Binder Changes at a Strand and Helix Site on Phosphopantetheine Adenylyltransferase

An exposed β-strand poses a twofold chemical problem: a binder must meet its backbone hydrogen-bonding groups while also fitting the side chains around it. On phosphopantetheine adenylyltransferase from Porphyromonas, the site combined such a strand with neighboring helices bearing nonpolar, polar and charged residues. A 73-residue minibinder was varied against it. All structures and binding outcomes reported here came from computation, and none was measured.

Target sequence: MKRIGFFAGSFDPFTLGHADIVARALKIFDEVVIGIGTHPTKKPFFTSEQRALQIETVYAQEPRVRVVSYSGMTIEAAKQCGAQFLIRGVRSTSDFEYEQSISQINDHLQGPMTVLLFGAQGLLHISSSMVRELLSWNLDVSDYVPSGMPLTFD

Starting binder sequence: SPFDNEPEIDLKDVTLKEGVKPIFKFQAPYLEKDDYTVALMLKPDKKKNILIIKLLIIDENGKESKYKFTIKQ

The two are predicted to dock like this:
């Protein structure tokens, strides 16, 4: 049976921290689905189409990774992809307490099992919000995002 | 499940009053090594009022170590 993990987030944009989690997930799962969450009332820095292109470009040579965009409940998107596991990156005990409460809700809803992955210590400081701040000032972000990921569009 | 067929370490007599601190202490040396992968799978069991935590550690060579902890809630 193919083991499929669903890694959900806004990915605005995708970062080296996210890529690190995907790399670790590929040591555990046969396939990783990266789910780009969309919010109807928030204006993202990159559109969902731009974020999908960013991530698809990063994983163009990795057939075990696929990208979907979704709105609504993450557990439903994960089920629709056939994922048995919901991947969450964590850093601390307080992250765990939140993830523990979410895992109880997901179990009640018969959703995928939550799997927590710990990221590399040297990458924990990277956030999409930090990258967006640097981009708004036209500063170089190459240290914080995967090599070759497109950052400029028409 | 990628956590199937694991050896079990049973934290017998452990009622974790402060959540999962003993598990984090157990895995802390592995977390300091960026080329190790540490994963926790959370499986609540409301009928037994327990939380099952399955720990997977993959070393730099891809060797897997698997552990199971049961925490009374």
């Amino acid at each position: 049976m193919k083991r499929i993990g669903f890694f959900a987030g806004s990915f605005d944009p995708f970062t080296l921290g996210h890529a690190d989690i995907v790399a670790r997930a590929l040591k555990i799962f046969d396939e990783v689905v990266i789910g780009i969450g969309t919010h109807p009332t928030k204006k993202p820095f990159f559109t969902s189409e731009q974020r999908a292109l960013q991530i698809e470009t990063v994983y163009a040579q990795e057939p075990r990774v696929r990208v979907v965009s979704y709105s609504g409940m993450t557990i439903e998107a994960a089920k629709q992809c056939g994922a048995q596991f919901l991947i969450r990156g964590v850093r601390s005990t307080s992250d765990f307490e939140y993830e523990q409460s979410i895992s109880q809700i997901n179990d009640h809803l018969q959703g995928p099992m939550t799997v927590l992955l710990f990221g590399a210590q040297g990458l924990l400081h990277i956030s999409s919000s930090m990258v967006r701040e640097l981009l708004s000032w036209n500063l170089d972000v190459s240290d914080y995002v995967p090599s070759g990921m497109p950052l400029t569009f028409d | 499940s990628p956590f199937d067929n694991e050896p079990e370490i049973d934290l017998k007599d452990v009622t974790l009053k402060e959540g999962v601190k003993p598990i984090f202490k157990f895995q802390a040396p592995y977390l300091e090594k960026d080329d190790y992968t540490v994963a926790l799978m959370l499986k609540p069991d409301k009928k037994k009022n327990i939380l099952i935590i399955k720990l997977l550690i993959i070393d730099e060579n891809g060797k897997e170590s698997k552990y199971k902890f049961t925490i009374k809630q």

In the starting model, the binder's second strand paired with the target strand from Thr114 to Phe118, and its helix lay against target Phe96 and Phe118. Every change was made in the binder. Each variant was built on and compared with the baseline, the best design up to that point, initially the starting binder.

Gln27 to Pro with Ala39 to Val, set against the baseline, gave the baseline a large advantage in predicted binding. In the helix, Pro27 lost the contact that glutamine had made with target Phe118. On the second strand, Val39 kept target Leu117 and added Ile28, while the binder's N-terminal loop lost contacts. Proline lacks the amide hydrogen that a helix needs and may have distorted it, although crowding by valine was also possible.

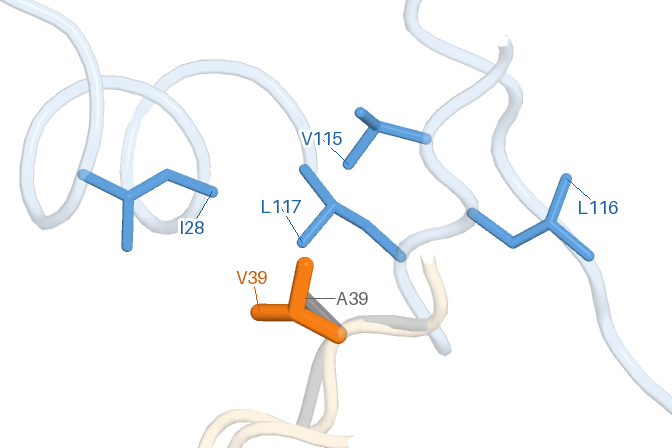
Ala39 to Val near target Ile28, Val115, Leu116 and Leu117, with the old side chain in gray, the new one in orange and the target's residues in blue. Throughout, dashed lines are the polar contacts of just the one model drawn; only those that persist from model to model count as bonds in the text.

The interaction made by the variant combining Val20 to Ile, Gln27 to Ile and Ile53 to Val was predicted to gain greatly in strength over the baseline. The helix kept its partners, with Ile20 against target Phe96 and Ile27 against Phe118. Val53, on the third strand, no longer reached Phe96, and binder Leu40 also lost that contact. A larger nonpolar helix face may have covered the two aromatic rings better, but no single change could be credited. This variant became the baseline.

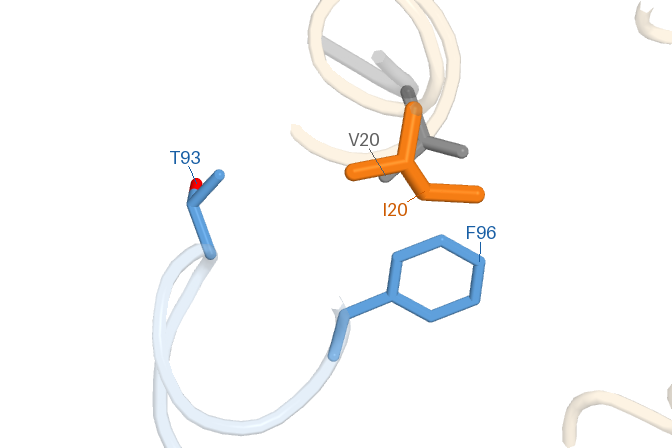
Val20 to Ile, shown with target Thr93 and Phe96.

The variant with Asp4 to Glu, Ile20 to Val and Ile27 to Pro seemed, in the model, to bind less strongly than the baseline. Loop position 4 had no lasting contact in either form. Val20 fell short of target Phe96, and Pro27 lost Phe118. New contacts from the binder's C-terminal end, including a hydrogen bond from Gln73 to target Gln104, apparently did not make up for the loosened helix.

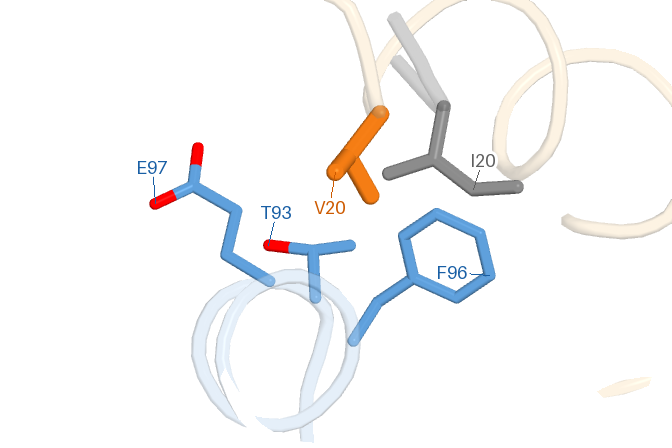
Ile20 to Val, shown with target Thr93, Phe96 and Glu97.

With Pro2 to Tyr and Leu42 to Met, the binder was expected to bind less readily. Tyr2 gave up proline's contacts with target Arg3, Phe29 and Phe85. Met42 reached target Glu99 and Gln100 and formed a backbone hydrogen bond to Ser103, but lost leucine's backbone pairing with Thr114. Because a later variant shed the same Pro2 contacts without penalty, the broken strand pairing was the likelier cause.

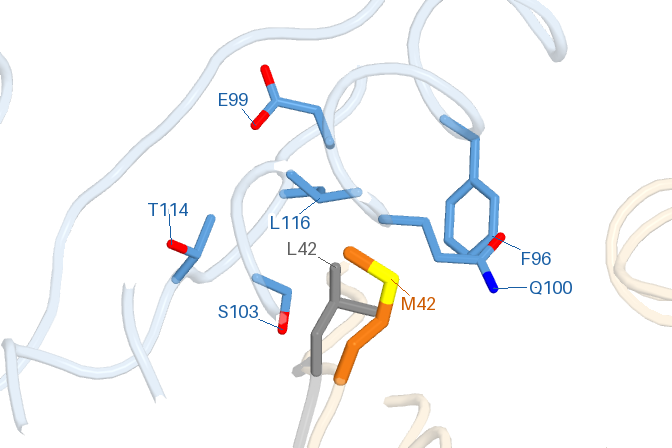
Leu42 to Met, shown with target Phe96, Glu99, Gln100, Ser103, Thr114 and Leu116.

Placed in the baseline, Leu40 to Met, Lys43 to Ser and Ile58 to Glu appeared highly unfavorable to predicted binding. Met40 retained both the backbone pairing with target Leu116 and the contact with Phe118. The short Ser43 only grazed target Met113, against which lysine had rested, while Glu58 on the third strand met target Lys27 without a salt bridge. Reduced cover of Met113 may have mattered, but these modest differences did not explain so large a loss.

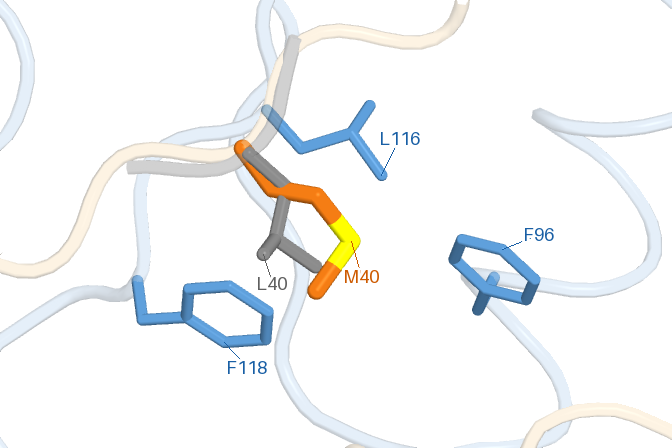
Leu40 to Met, shown with target Phe96, Leu116 and Phe118.

Pro2 to Arg with Asp35 to Glu, compared with the baseline, produced a tie in predicted binding. Arg2 left target Arg3, Phe29 and Phe85 and only brushed Lys27 and Ile28. Loop residue 35 remained acidic and at the fringe of target Lys27. The proline contacts therefore seemed dispensable, and the baseline was retained.

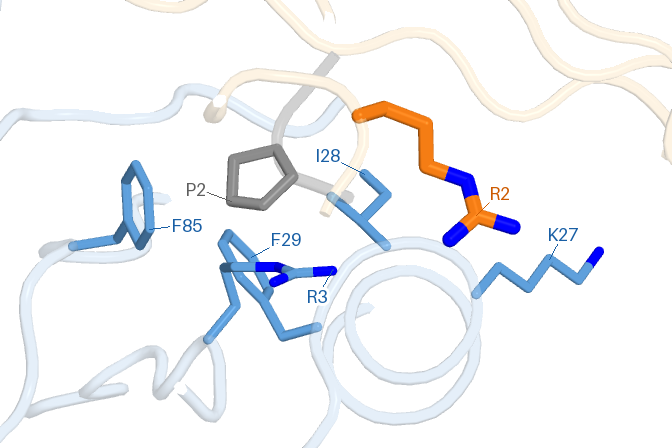
Pro2 to Arg, shown with target Arg3, Lys27, Ile28, Phe29 and Phe85.

The modelled interaction of the variant carrying Ser1 to Ala, Phe3 to Ile and Glu32 to Pro lost much of its strength against the baseline. The original residues had made only glancing contacts: Ser1 with target Arg3, Phe3 with Ile28 and Val115, and Glu32 with Gln121. All of these vanished, and the binder settled in a different position, where its Asp35 formed a salt bridge with target Arg24. Proline at the end of the helix may have altered the turn into the pairing strand.

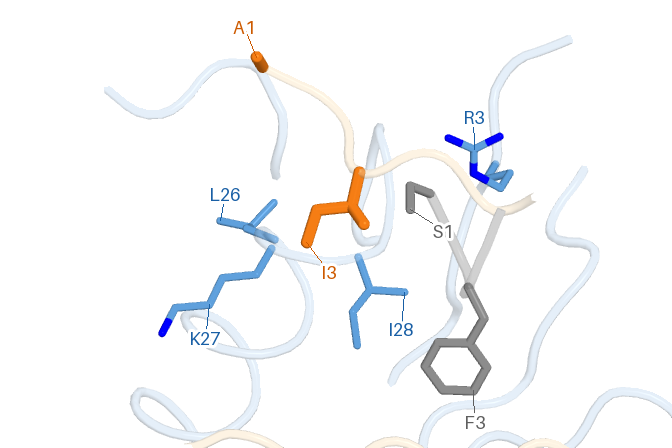
Phe3 to Ile and Ser1 to Ala, with the old binder superimposed on the new pose, near target Arg3, Leu26, Lys27 and Ile28.

The variant with Phe24 to Val and Met41 to Gln appeared to bind less strongly than the baseline in the prediction. From the helix, Phe24 had spanned target Ser92, Thr93, Phe96 and Phe118, whereas valine reached only Thr93 and Phe96. On the strand, Gln41 merely skimmed the patch of target Phe85, Met113 and Val115 that methionine had covered. Both changes removed nonpolar surface from hydrophobic sites, so either could have been responsible.

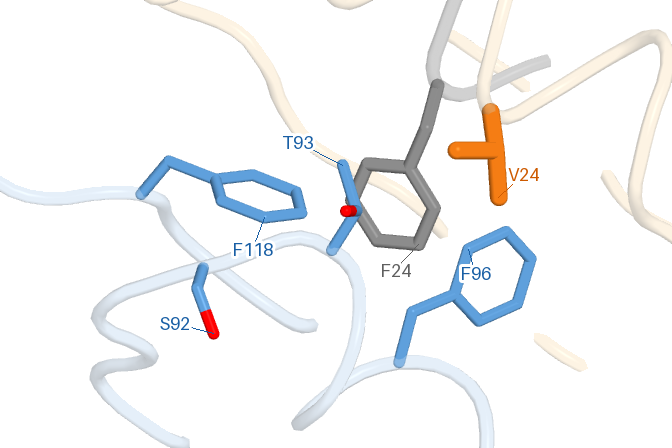
Phe24 to Val, shown with target Ser92, Thr93, Phe96 and Phe118.

Carrying Thr37 to Glu and Val38 to Tyr, the binder was predicted to bind far less readily. Glu37 formed salt bridges with target Arg24 and Lys27, where threonine had touched the former and hydrogen-bonded to the latter. Tyr38 still met target Phe118 but lost the backbone pairing with it, and binder Asp34 let go of target Arg24 and Ala120. The bulky ring may have pried open this end of the strand, at a cost that exposed charge pairs did not repay.

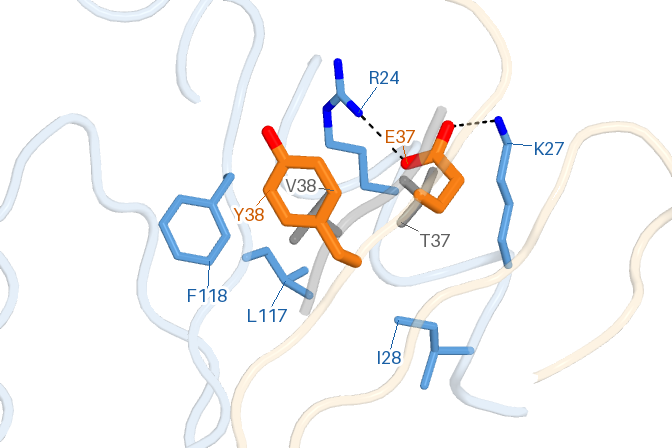
Thr37 to Glu and Val38 to Tyr, shown with target Arg24, Lys27, Ile28, Leu117 and Phe118.

Introduced together, Pro2 to Ser, Ile27 to Pro and Leu31 to Phe were computed to be strongly unfavorable to binding. Ser2 lost hold of the target, while Phe31 kept leucine's contact with target Phe118 and added a backbone hydrogen bond to Gln121. Pro27 again lost Phe118, binder Ile20 left target Phe96, and binder Phe24 left Thr93 and Phe118. Losses along the helix were consistent with distortion by proline.

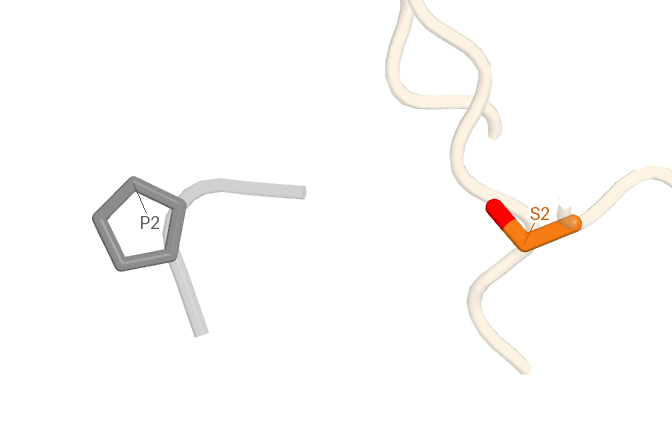
Pro2 to Ser, with the old binder superimposed on the new pose and no target residue near enough to be drawn.

Val38 to Ile with Lys43 to Gln finished level with the baseline in predicted binding. Ile38 preserved both the backbone pairing and the side-chain contact with target Phe118, and Gln43 lay against Met113 as lysine had. A compact branched residue thus seemed adequate at position 38, and length seemed to matter more than charge at position 43. Neither change was carried forward.

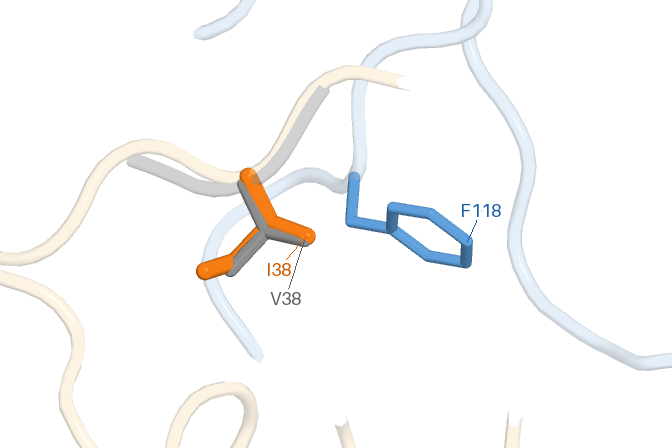
Val38 to Ile, shown with target Phe118.

The interaction made by the Pro22 to Leu and Met41 to Leu variant gained predicted strength over the baseline. Helix position 22 had no consistent target contact before or after, and Leu41 covered the same target Phe85, Met113 and Val115 as methionine. Binder Lys17 and Ile20 now reached target Glu97, and Leu40 regained Phe96. Removing proline may have regularized the helix, and the less flexible leucine may have suited the nonpolar patch, but the two effects were not separated. This variant became the baseline.

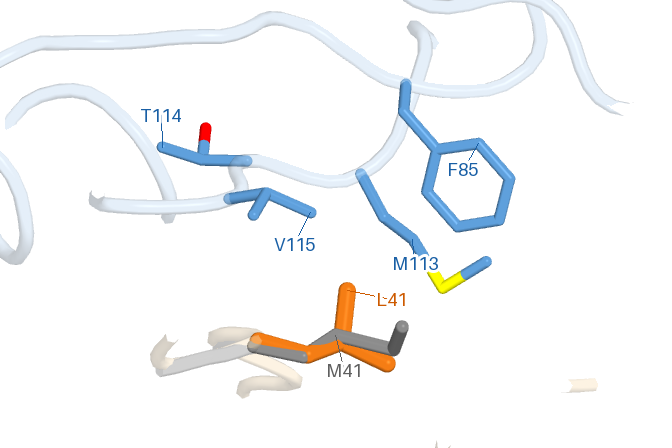
Met41 to Leu, shown with target Phe85, Met113, Thr114 and Val115.

The variant with Ile20 to Tyr, Pro44 to Leu and Leu51 to Gln seemed, by prediction, to bind far less strongly than the baseline. The binder moved on the target. Tyr20 exchanged target Phe96 and Glu97 for Ile102 and Asn106, and Leu44, at the end of the second strand, left Gln104 and Asp107 to pair with the backbone of Pro112. Gln51 on the third strand lost target Gln100. The new hydrogen bonds apparently did not replace the original fit.

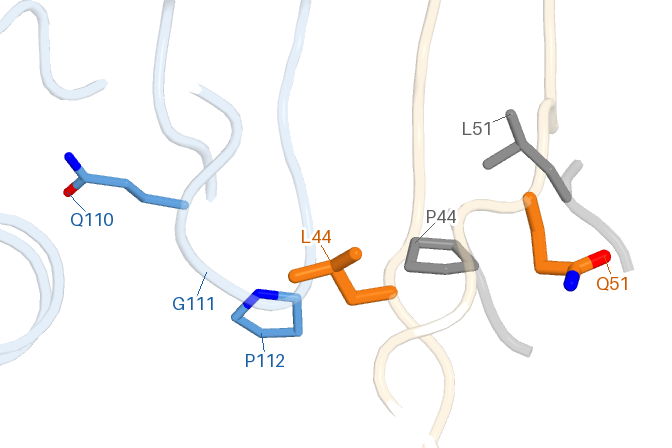
Pro44 to Leu and Leu51 to Gln, with the old binder superimposed on the new pose, near target Gln110, Gly111 and Pro112.

With Pro2 to Val and Asp34 to Phe, the binder was expected to bind about as before. Val2 made firmer contact with target Arg3. In the loop after the helix, Phe34 only brushed target Arg24, giving up aspartate's hydrogen bonds to Arg24 and Gln121 and its contact with Ala120. These exposed interactions probably contributed little, unless Val2 offset their loss. The baseline was kept.

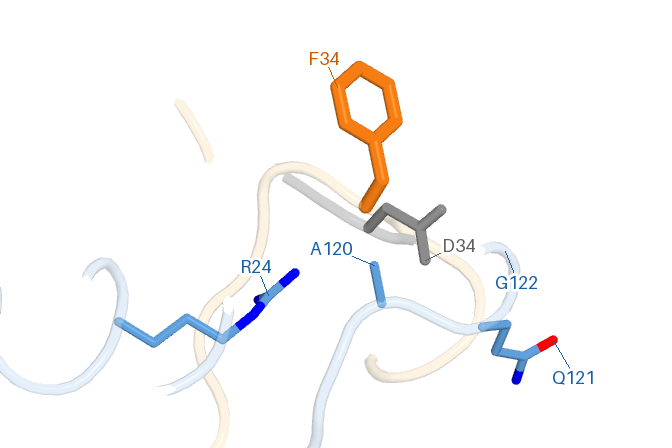
Asp34 to Phe, shown with target Arg24, Ala120, Gln121 and Gly122.

In the baseline, Pro2 to His with Val53 to Thr appeared very unfavorable to modelled binding. His2 lost only a marginal contact with target Arg3. Val53 had come to rest against target Phe96 in the current baseline, but Thr53 scarcely reached it, and binder Lys17 lost target Glu97. Threonine resembles valine in shape, so a hydroxyl in nonpolar surroundings was a plausible cause.

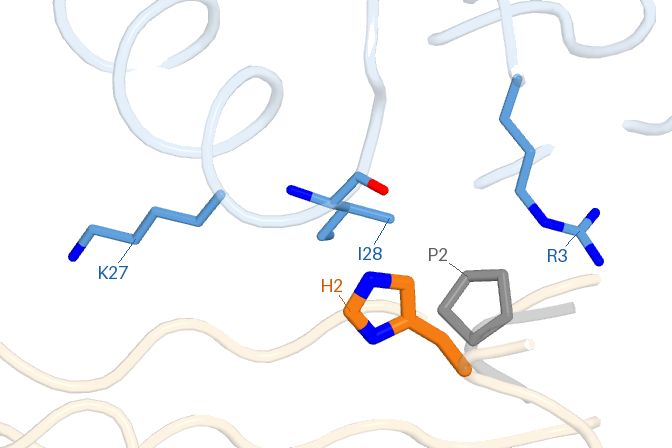
Pro2 to His, shown with target Arg3, Lys27 and Ile28.

Ile20 to Val with Ile27 to Arg left the baseline far ahead in predicted binding. Val20 kept target Phe96 but traded Glu97 for Thr93, and Arg27 still touched Phe118. However, binder Phe24 lost target Phe96, Leu31 lost Phe118 and Lys17 lost Glu97, while Ile23 moved against both rings. The smaller residue and the new charge may together have seated the helix less well.

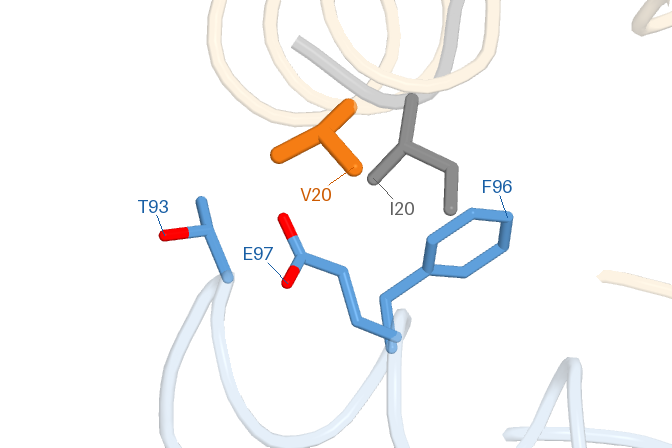
Ile20 to Val, shown with target Thr93, Phe96 and Glu97.

The interaction of the Leu40 to Lys and Leu51 to Phe variant was computed to be much weaker than that of the baseline. Lys40 stayed paired with target Leu116 but lost leucine's contacts with Phe96 and Phe118. Phe51 did not hold target Gln100, and binder Val53 lost Phe96. A charged side chain in the hydrophobic center of the interface was probably costly, though the larger residue at position 51 may have contributed.

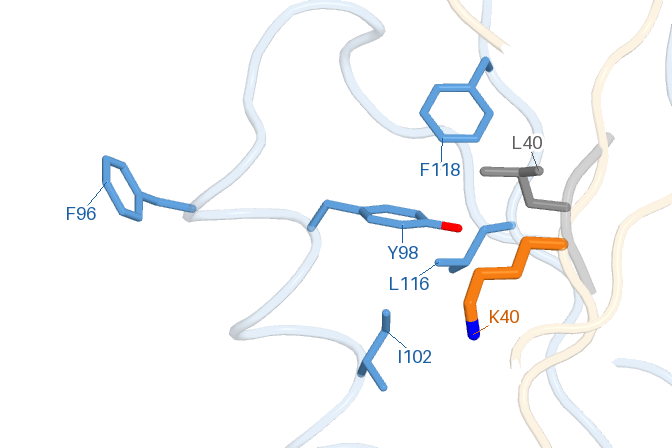
Leu40 to Lys, shown with target Phe96, Tyr98, Ile102, Leu116 and Phe118.

The variant combining Phe24 to Thr, Leu40 to Met and Pro44 to Ala seemed to bind less strongly than the baseline in the model. Thr24 retained only target Thr93, leaving both aromatic rings, whereas Met40 kept all of leucine's partners. Ala44 replaced proline's contacts with target Gln104 and Asp107 by a backbone hydrogen bond to Asp107, and binder Leu42 lost its pairing with target Thr114. The smaller helix residue and the frayed strand end were both plausible causes.

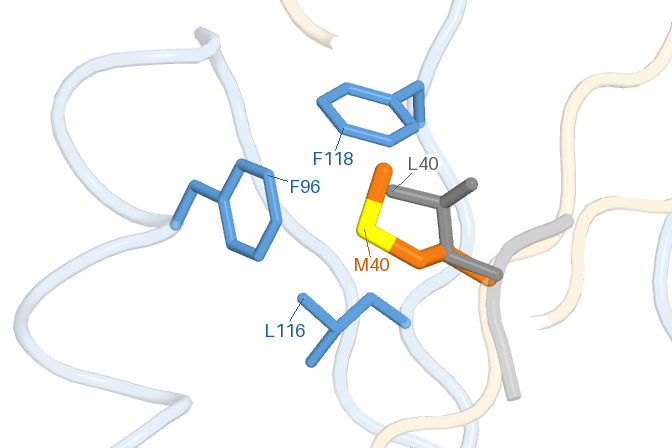
Leu40 to Met, shown with target Phe96, Leu116 and Phe118.

With Lys17 to Ser, Thr37 to Met and Ala39 to Met, the binder was predicted to bind much less readily. Ser17 in the helix lost target Glu97. Met37 added target Lys27 to its contact with Arg24, and Met39 pressed against Ile28, Val115 and Leu117, which alanine had only approached. On the third strand, binder Leu56 and Ile58 lost target Ile28 and Lys27, suggesting that the larger side chains held the sheet away from that target helix.

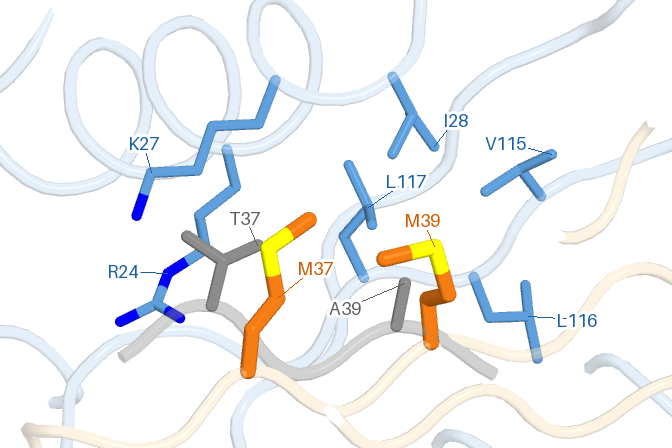
Thr37 to Met and Ala39 to Met, shown with target Arg24, Lys27, Ile28, Val115, Leu116 and Leu117.

The best design overall carried Val20 to Ile, Pro22 to Leu, Gln27 to Ile, Met41 to Leu and Ile53 to Val. Its predicted binding was far better than that of the starting binder, and its interface was modelled with confidence.

Final binder sequence: SPFDNEPEIDLKDVTLKEGIKLIFKFIAPYLEKDDYTVALLLKPDKKKNILIVKLLIIDENGKESKYKFTIKQ

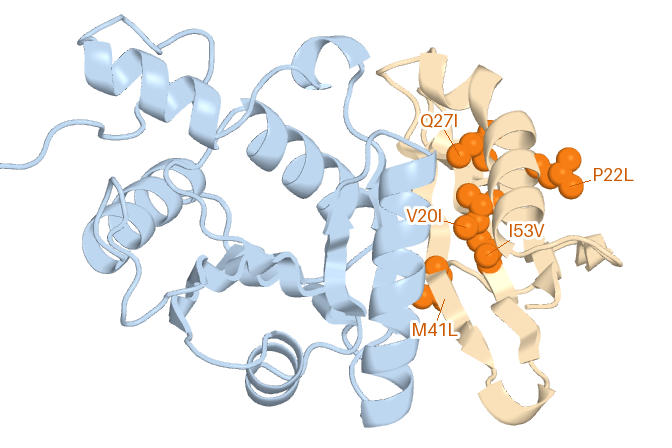
The whole final complex, with the target in pale blue, the binder in pale orange and the side chains that differ from the start as orange spheres.

Because the changes were made in groups, preferences at single positions remained inferences. The predictions favored a binder strand paired through Leu40 and Leu42 with the backbone of target Leu116 and Thr114, together with nonpolar cover of target Phe96 and Phe118. That cover came from Ile20, a large aromatic at position 24, Ile27 and Leu31 in the helix, supported by valine or isoleucine at 38, Leu40, Leu42 and Val53 in the sheet. They also favored leucine at 41 against target Phe85, Met113 and Val115, a small residue at 39, a long side chain at 43, and retention of Lys17, Thr37, Pro44 and Leu51. Loop positions 2, 34 and 35 tolerated some substitutions. The predictions disfavored proline within the binder helix, polar or charged side chains against the hydrophobic patches, smaller residues at 20 and 24, and added bulk at 37 to 39 beyond isoleucine at 38, even when it brought new contacts.